# Mutations in an antibody Fv against a Flavobacterium DUF4348 domain-containing protein

Target sequence: MKKYFLMFFVLIASLSSASYAQNTKTTVEDFNIFFDKFNSDSKFQVSRVIFPLKYQVNNEDFELTDYTMSKDKYKVLTLNRKSDEKYLKRTLSIKKHKATLQQRGLDNGIYVDYIFELKDNKWFLKTWIDQST

Starting Fv: VH: EVQLQESGPSLVKPSQTLSLTCSVTGDSTLFFISSWIRKFPGNKLEYMGYIRFWVVTYYHPSLKSRISITRDTSKNQHYLQLSSVTTEDTATYYCANDLIGYWGEGTLVTVSA VL: DIVLTQSPATLSVTPGDSVSLSCRASQSVSKYLHWYQQKSHESPRLLIKYASKRFSGIPSRFSGSGSGTDFTLSINSVETEDFGMYFCQQARKSPFTFGGGTKLEIK

Co-folded model of the target and the binder:
Amino acid sequence: MKKYFLMFFVLIASLSSASYAQNTKTTVEDFNIFFDKFNSDSKFQVSRVIFPLKYQVNNEDFELTDYTMSKDKYKVLTLNRKSDEKYLKRTLSIKKHKATLQQRGLDNGIYVDYIFELKDNKWFLKTWIDQST
Amino acid sequence: EVQLQESGPSLVKPSQTLSLTCSVTGDSTLFFISSWIRKFPGNKLEYMGYIRFWVVTYYHPSLKSRISITRDTSKNQHYLQLSSVTTEDTATYYCANDLIGYWGEGTLVTVSA
Amino acid sequence: DIVLTQSPATLSVTPGDSVSLSCRASQSVSKYLHWYQQKSHESPRLLIKYASKRFSGIPSRFSGSGSGTDFTLSINSVETEDFGMYFCQQARKSPFTFGGGTKLEIK
Repeated sequence: MKKYFLMFFVLIASLSSASYAQNTKTTVEDFNIFFDKFNSDSKFQVSRVIFPLKYQVNNEDFELTDYTMSKDKYKVLTLNRKSDEKYLKRTLSIKKHKATLQQRGLDNGIYVDYIFELKDNKWFLKTWIDQST
Repeated sequence: EVQLQESGPSLVKPSQTLSLTCSVTGDSTLFFISSWIRKFPGNKLEYMGYIRFWVVTYYHPSLKSRISITRDTSKNQHYLQLSSVTTEDTATYYCANDLIGYWGEGTLVTVSA
Repeated sequence: DIVLTQSPATLSVTPGDSVSLSCRASQSVSKYLHWYQQKSHESPRLLIKYASKRFSGIPSRFSGSGSGTDFTLSINSVETEDFGMYFCQQARKSPFTFGGGTKLEIK
């Protein structure tokens, strides 16, 4: 079905040139270091969410429905829990200004994309799209 | 490994609110869908609703005006509230995680004057 | 509401027999049809999702087929632990509905 192929094509946009990457890397937050802290420090996580948080979830008619969440109603996420890997596979795609964490169920209908955005050399959670069935 | 257990009253009077708790033990995941299903006398099953993260994405249309499903991941619990019950709400109530296929043992709730 | 009609209501077999359980929908549910098993005094468990996808940990003797309105759960060489109730459930259109069940019992 054409609708179910709204997948990010993973382009490995790496700055693998050592000389260029070293000069630019000192001013841009490393995503993996950000992501580890994001998942381990709840106050840090809240400071790195774009509020009002807009996100999408499928309704019972398979239509993506928009939701918003204010800061005072935000619930902390843990997106790197190893025990979850019994049930889902994670795929991380890091581009220059955008990172996408895909979660896909192994034998279940989990289908969620978490989208992060680089803003002022810092990473933020921008949205997620839950198409789970 | 994963176990789901329903808890709450076994007898509720008409017009009261039925409140049930589902406790999850074994493994813990942030991504499971929490749901409630009931089985009426005569083995008829009804899918009452489910919650994903913090959003209820389905309530049975006949229950929308009086059902609430919520969760507390810090306690590994999710909850069912059904207001204004009648004797027709007498059923065995199950909590479930539909993404991983585990159901609780069920708890019989009788609505009787 | 989409009505799911399961047949037969009861199926009596000897262990080792191969059987098919039918679920027929009153209108198309595409592939959004799931199968559950409930043994006596046990919790229900998911067997098959999306008509044909066997859930994790379910023995390969269970298989599902069909789309649209006609669906089949097949058990190849029934084992003694397979006796119990089998339900189909559609998740295509609200309200989500269950079939009336098929009881699989020892002959």

HC and LC denote the Fv's heavy and light chains, numbered sequentially along each chain, and residues with neither prefix belong to the target. The complexes were all modeled, so both structures and binding outcomes were predictions rather than measurements.

The site on this DUF4348 protein mixed acidic residues (Glu60, Asp107, Asp130) with nonpolar and aromatic ones (Tyr55, Phe62, Met69, Tyr87). In the starting model, the first HC loop lay against Lys86 and Tyr87, and the second reached Tyr55, Met69, Lys75 and Asp130. The LC met Glu60, Phe62, Asp107 and Thr133. Each step was compared with the reference, the best design up to that point.

1. Tyrosine in place of HC Val55 was expected to make little difference, and the starting design remained the reference. The larger CDR-H2 side chain kept valine's contact with target Tyr55, reached Val57 and hydrogen-bonded to Asp130. However, HC Arg52 lost its hydrogen bond to the Ser132 backbone, which may have offset these gains.

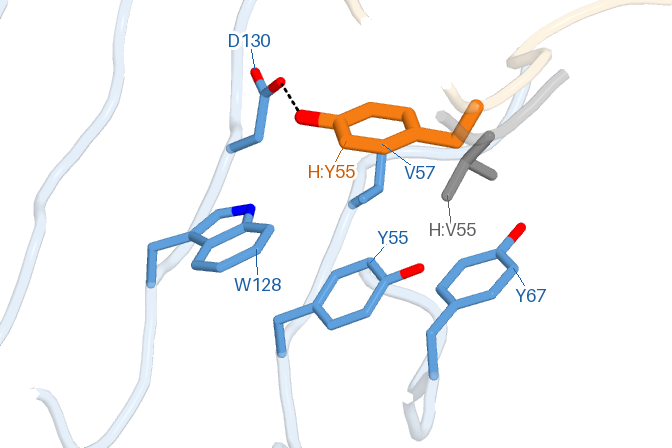
Tyrosine (orange) in place of HC Val55 (gray), with target Tyr55, Val57, Tyr67, Trp128 and Asp130 in blue. In every panel, a dashed line is a polar contact in that particular model; the discussion ignores those that don't recur across predictions.

2. Arginine in place of LC Phe96 was expected to help, and this design became the reference. In CDR-L3, a nonpolar ring resting against Glu60 gave way to a salt bridge, probably a better match for a carboxylate. HC Tyr50 also gained contact and a hydrogen bond with Glu60, while LC Tyr50 settled against Gly109.

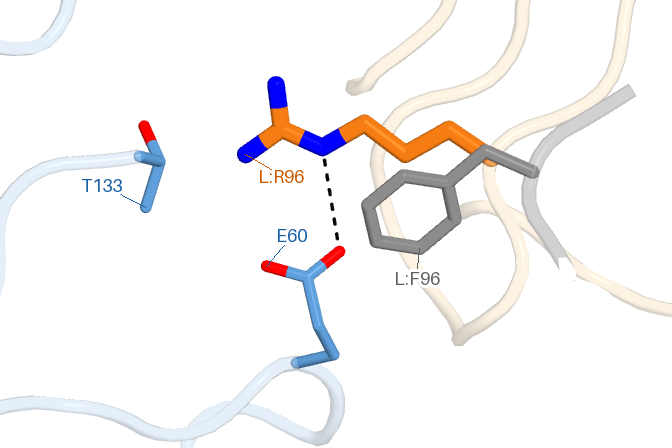
Arginine in place of LC Phe96, with target Glu60 and Thr133.

3. With arginine in place of HC Phe53, no real change was expected, and the mutation was set aside. The CDR-H2 phenylalanine had only grazed Asp130, whereas arginine lay along Leu77 and hydrogen-bonded to Tyr114. The cost of stripping water from a charged group may have canceled the benefit.

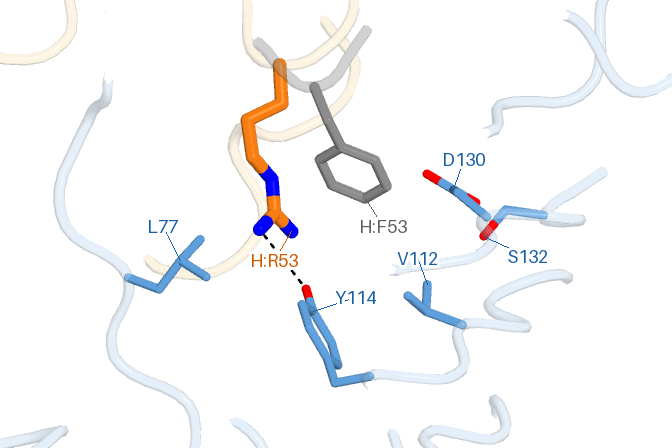
Arginine in place of HC Phe53, with target Leu77, Tyr114 and Asp130.

4. Leucine in place of LC Lys53 was expected neither to help nor to hurt, so lysine stayed. Both side chains touched Asp107 from CDR-L2, but leucine could not keep the hydrogen bond to the Leu106 backbone. That bond seemed dispensable, although a new contact between HC Phe53 and Trp128 may have compensated.

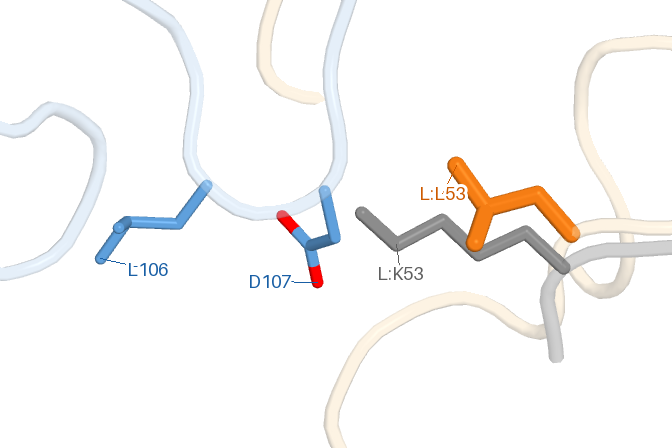
Leucine in place of LC Lys53, with target Leu106 and Asp107.

5. Leucine in place of HC Trp54 was expected to hurt and was not kept. The broad indole in CDR-H2 had spread across Met69, Lys75, Leu77 and Trp128, while leucine merely brushed Lys73. Being hydrophobic was apparently not enough, and this patch seemed to need a large, flat side chain.

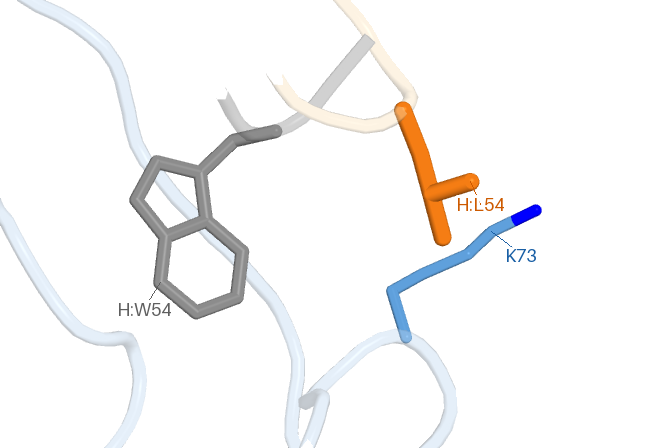
Leucine in place of HC Trp54, with target Lys73 and the old binder overlaid on the new pose.

6. The expected effect of valine in place of HC Ile100 was negligible, leaving the reference unchanged. Shorter by one carbon, the CDR-H3 side chain lost Tyr87 and found no stable partner. Neighboring HC Leu99 took up contact with Tyr87, plausibly covering the loss, and CDR-H2 gained contacts with Val57 and Trp128.

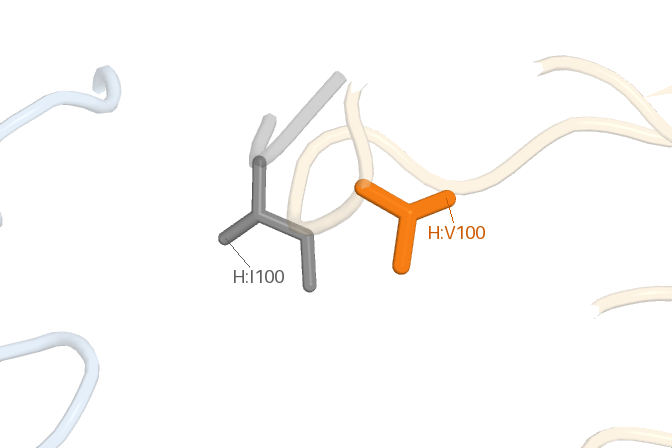
Valine in place of HC Ile100, with the old binder overlaid on the new pose and no target residue near enough to draw.

7. Methionine in place of HC Phe32 was expected to be about neutral and was not carried forward. The CDR-H1 ring had leaned on Ile110, but methionine made no lasting contact. The salt bridges from HC Asp27 to Lys86 and from HC Arg52 to Asp130 also disappeared. New interactions may have balanced this, as HC Asp27 hydrogen-bonded to Ser83 and HC Val56 met target Tyr55 and Val57.

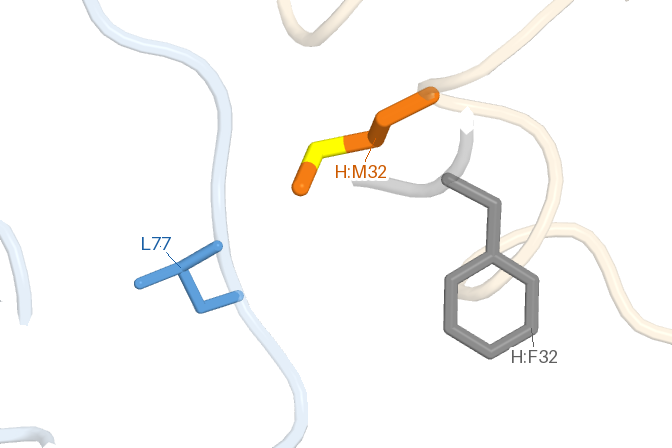
Methionine in place of HC Phe32, with target Leu77 and the old binder overlaid on the new pose.

8. Serine in place of HC Tyr50 left expected binding much the same, and tyrosine was retained. Serine gave up the ring's packing against Glu60 but still hydrogen-bonded to it. This suggested that the hydroxyl mattered more than bulk at this CDR-H2 position.

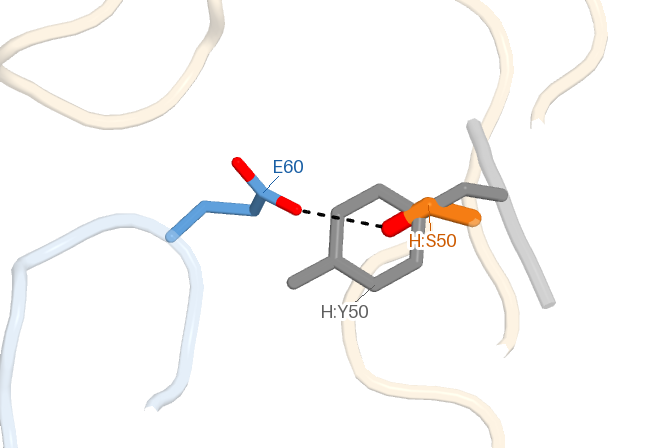
Serine in place of HC Tyr50, with target Glu60.

9. Putting tryptophan in place of HC Arg52 was expected to hurt, so the reference stood. Tryptophan still touched Val57 and Ser132 from CDR-H2, but it traded the Asp130 salt bridge for packing and a hydrogen bond, and lost the bond to the Ser132 backbone. Glu60 also lost its hydrogen bond with HC Tyr50 and its salt bridge with LC Arg96. A bulky, neutral ring probably suited this acidic region poorly.

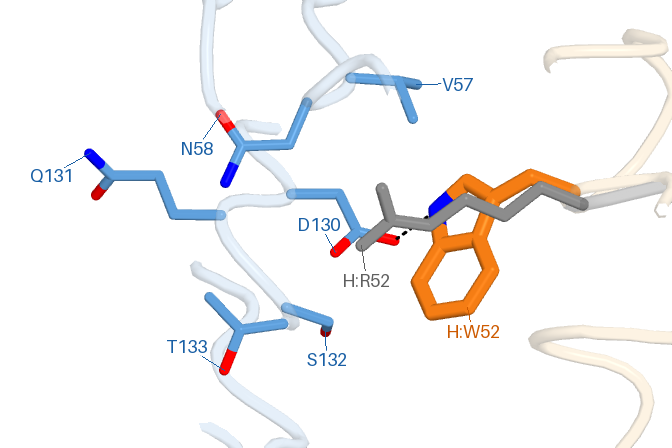
Tryptophan in place of HC Arg52, with target Val57, Asp130 and Ser132.

10. Arginine in place of HC Ile33 was expected to help and joined the reference. Isoleucine had made no consistent contact from CDR-H1, whereas the longer arginine hydrogen-bonded to the backbone of Thr133. LC Arg96 bonded to that backbone too, and HC Arg52 exchanged its bond to the Ser132 backbone for one to Asn58. Arginine's reach and hydrogen-bond donors likely accounted for the gain.

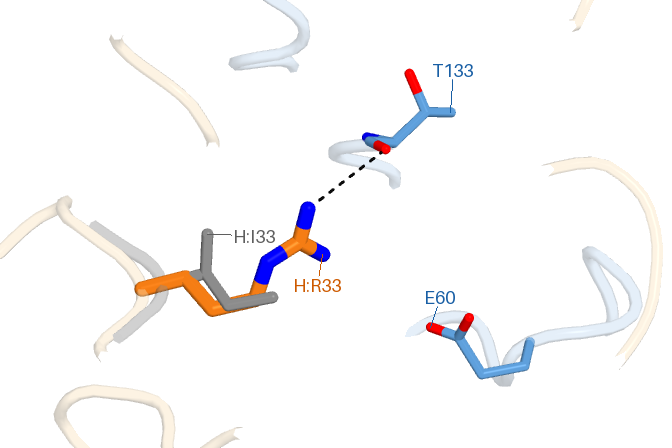
Arginine in place of HC Ile33, with target Glu60 and Thr133.

11. Isoleucine in place of HC Tyr50 was expected to hurt and was dropped. Tyrosine had lain against Glu60 and hydrogen-bonded to it, while isoleucine scarcely reached it. Since serine had been tolerated, albeit in an earlier reference, the missing hydroxyl was a likely cause. The salt bridge from HC Asp27 to Lys86 also broke, but it had done so with serine as well.

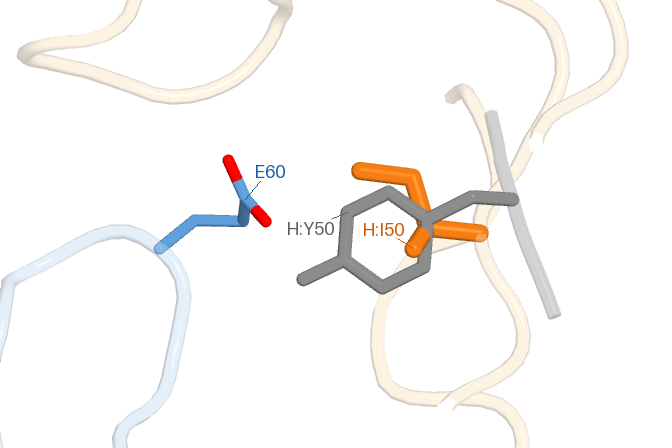
Isoleucine in place of HC Tyr50, with target Glu60.

12. Methionine in place of HC Asp98 was expected to hurt, and aspartate stayed. Neither residue made sustained contact with the target, so the contacts did not explain the result. An effect on the shape of CDR-H3 was one possibility.

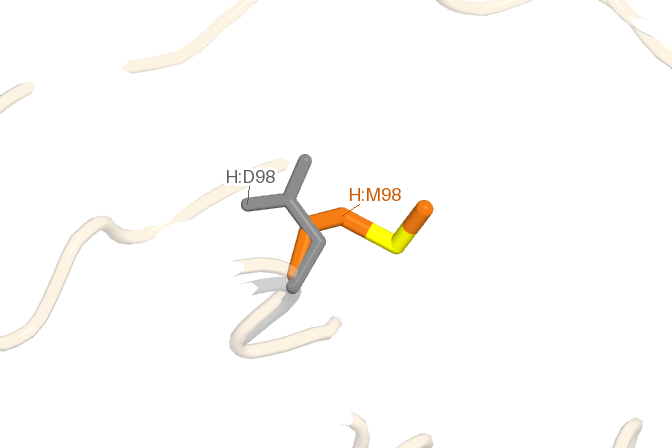
Methionine in place of HC Asp98, with no target residue near enough to draw.

13. Glycine in place of LC Ser56, together with lysine in place of LC Arg92, was expected to hurt badly, and neither was kept. In CDR-L2, glycine preserved the backbone hydrogen bond to Asp107. In CDR-L3, arginine had rested against Phe62, whereas lysine only skimmed Glu60, Asp61 and Phe62. Losing a flat guanidinium group beside an aromatic ring may have mattered, as may glycine's flexibility, but the step did not separate them.

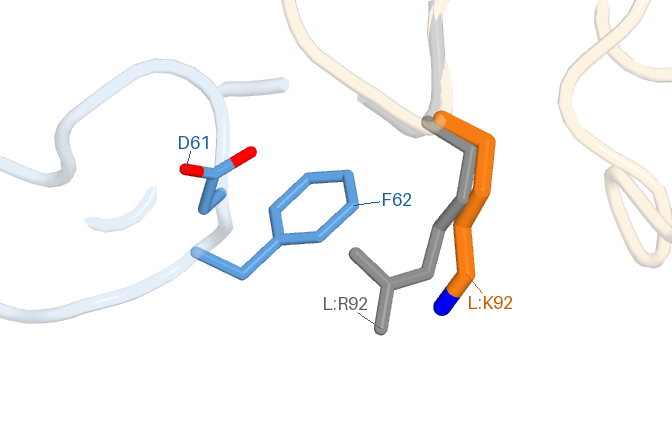
Lysine in place of LC Arg92, with target Asp61 and Phe62.

14. Trimming to alanine in place of HC Arg33 was expected to hurt, so arginine remained. Alanine lost the hydrogen bond to the Thr133 backbone, and the bonds from HC Arg52 to Asn58 and from LC Arg96 to Thr133 went with it. These had all appeared in step 10, suggesting that the earlier gain came from adding arginine rather than from removing isoleucine.

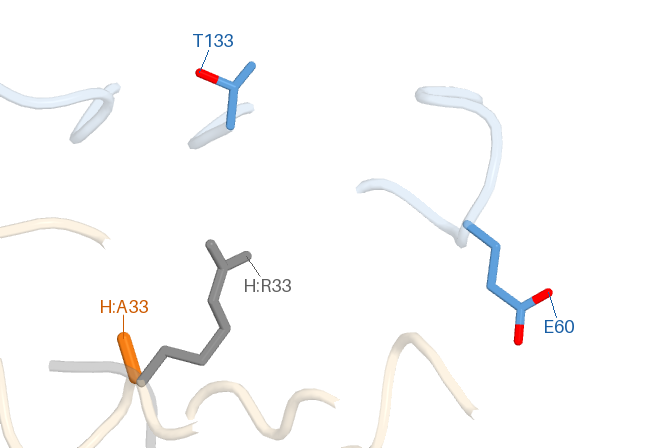
Alanine in place of HC Arg33, with target Glu60 and Thr133.

15. Aspartate in place of HC Thr29, together with phenylalanine in place of HC Tyr58, was expected to help greatly, and both entered the reference. In CDR-H1, threonine's glancing contact with Arg81 and Asp84 became a salt bridge to Arg81. In CDR-H2, tyrosine had touched Glu60, while phenylalanine also fitted against Val57 and Asn59. HC Trp54 gained a hydrogen bond to the Lys73 backbone, although others were lost, including that from HC Tyr50 to Glu60. Charge pairing and closer ring packing were both plausible causes, and neither mutation was tested alone.

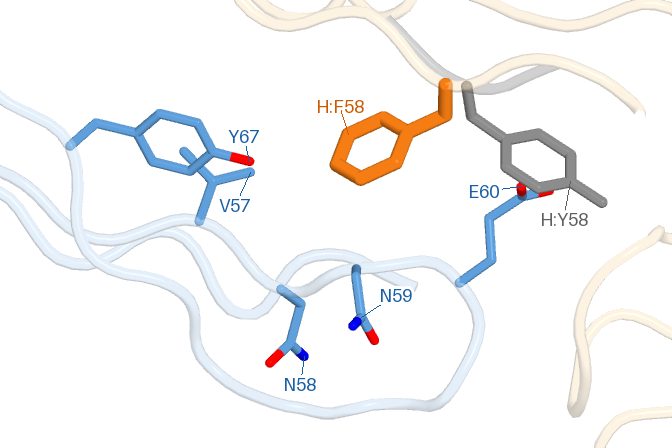
Phenylalanine in place of HC Tyr58, with target Val57, Asn59 and Glu60.

16. Little change was expected from glycine in place of LC Ser94, and the reference was kept. The CDR-L3 backbone still hydrogen-bonded to Asp61, but serine's packing and hydrogen bond with Glu60 vanished, as did the LC Arg96 salt bridge. HC Asp27 gained a bond to Ser83, yet the contacts did not clearly explain why the losses were tolerated.

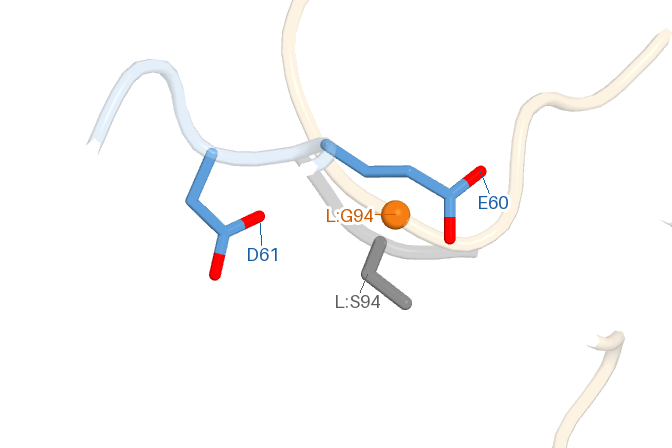
Glycine in place of LC Ser94, with target Glu60 and Asp61.

The best design came from step 15 and carried HC Asp29, HC Arg33, HC Phe58 and LC Arg96. It was predicted to bind far better than the starting Fv, and its interface was modeled with confidence.

Final Fv: VH: EVQLQESGPSLVKPSQTLSLTCSVTGDSDLFFRSSWIRKFPGNKLEYMGYIRFWVVTFYHPSLKSRISITRDTSKNQHYLQLSSVTTEDTATYYCANDLIGYWGEGTLVTVSA VL: DIVLTQSPATLSVTPGDSVSLSCRASQSVSKYLHWYQQKSHESPRLLIKYASKRFSGIPSRFSGSGSGTDFTLSINSVETEDFGMYFCQQARKSPRTFGGGTKLEIK

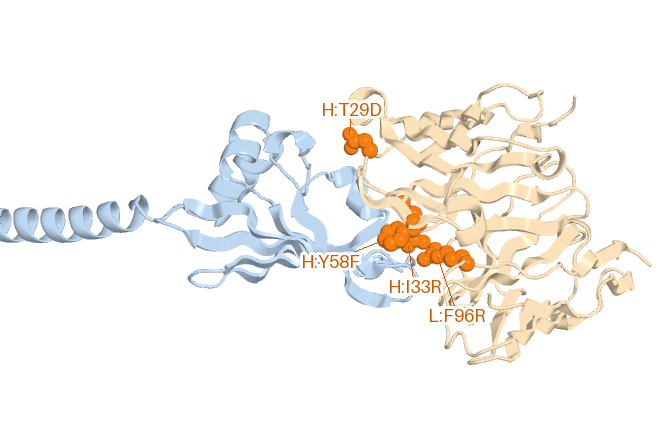
The final complex, with the target in pale blue, the Fv in pale orange and side chains that differ from the start as orange spheres.

Overall, the predictions favored arginines facing the target's acidic and polar groups: LC 96 toward Glu60, HC 52 toward Asp130, and HC 33 toward the Thr133 backbone, though that last bond was not among the final model's main contacts. They also favored a broad aromatic at HC 54 against Met69, Leu77 and Trp128, a hydroxyl-bearing residue at HC 50, and aspartate at HC 98. HC Asp29 near Arg81 and HC Phe58 near Val57 were supported only as a pair, as was keeping LC Ser56 and LC Arg92. The predictions argued against shrinking HC Trp54 or putting nonpolar residues at the favored charged and hydroxyl-bearing positions, and extra contacts alone, as at HC 53 and HC 55, brought no expected gain.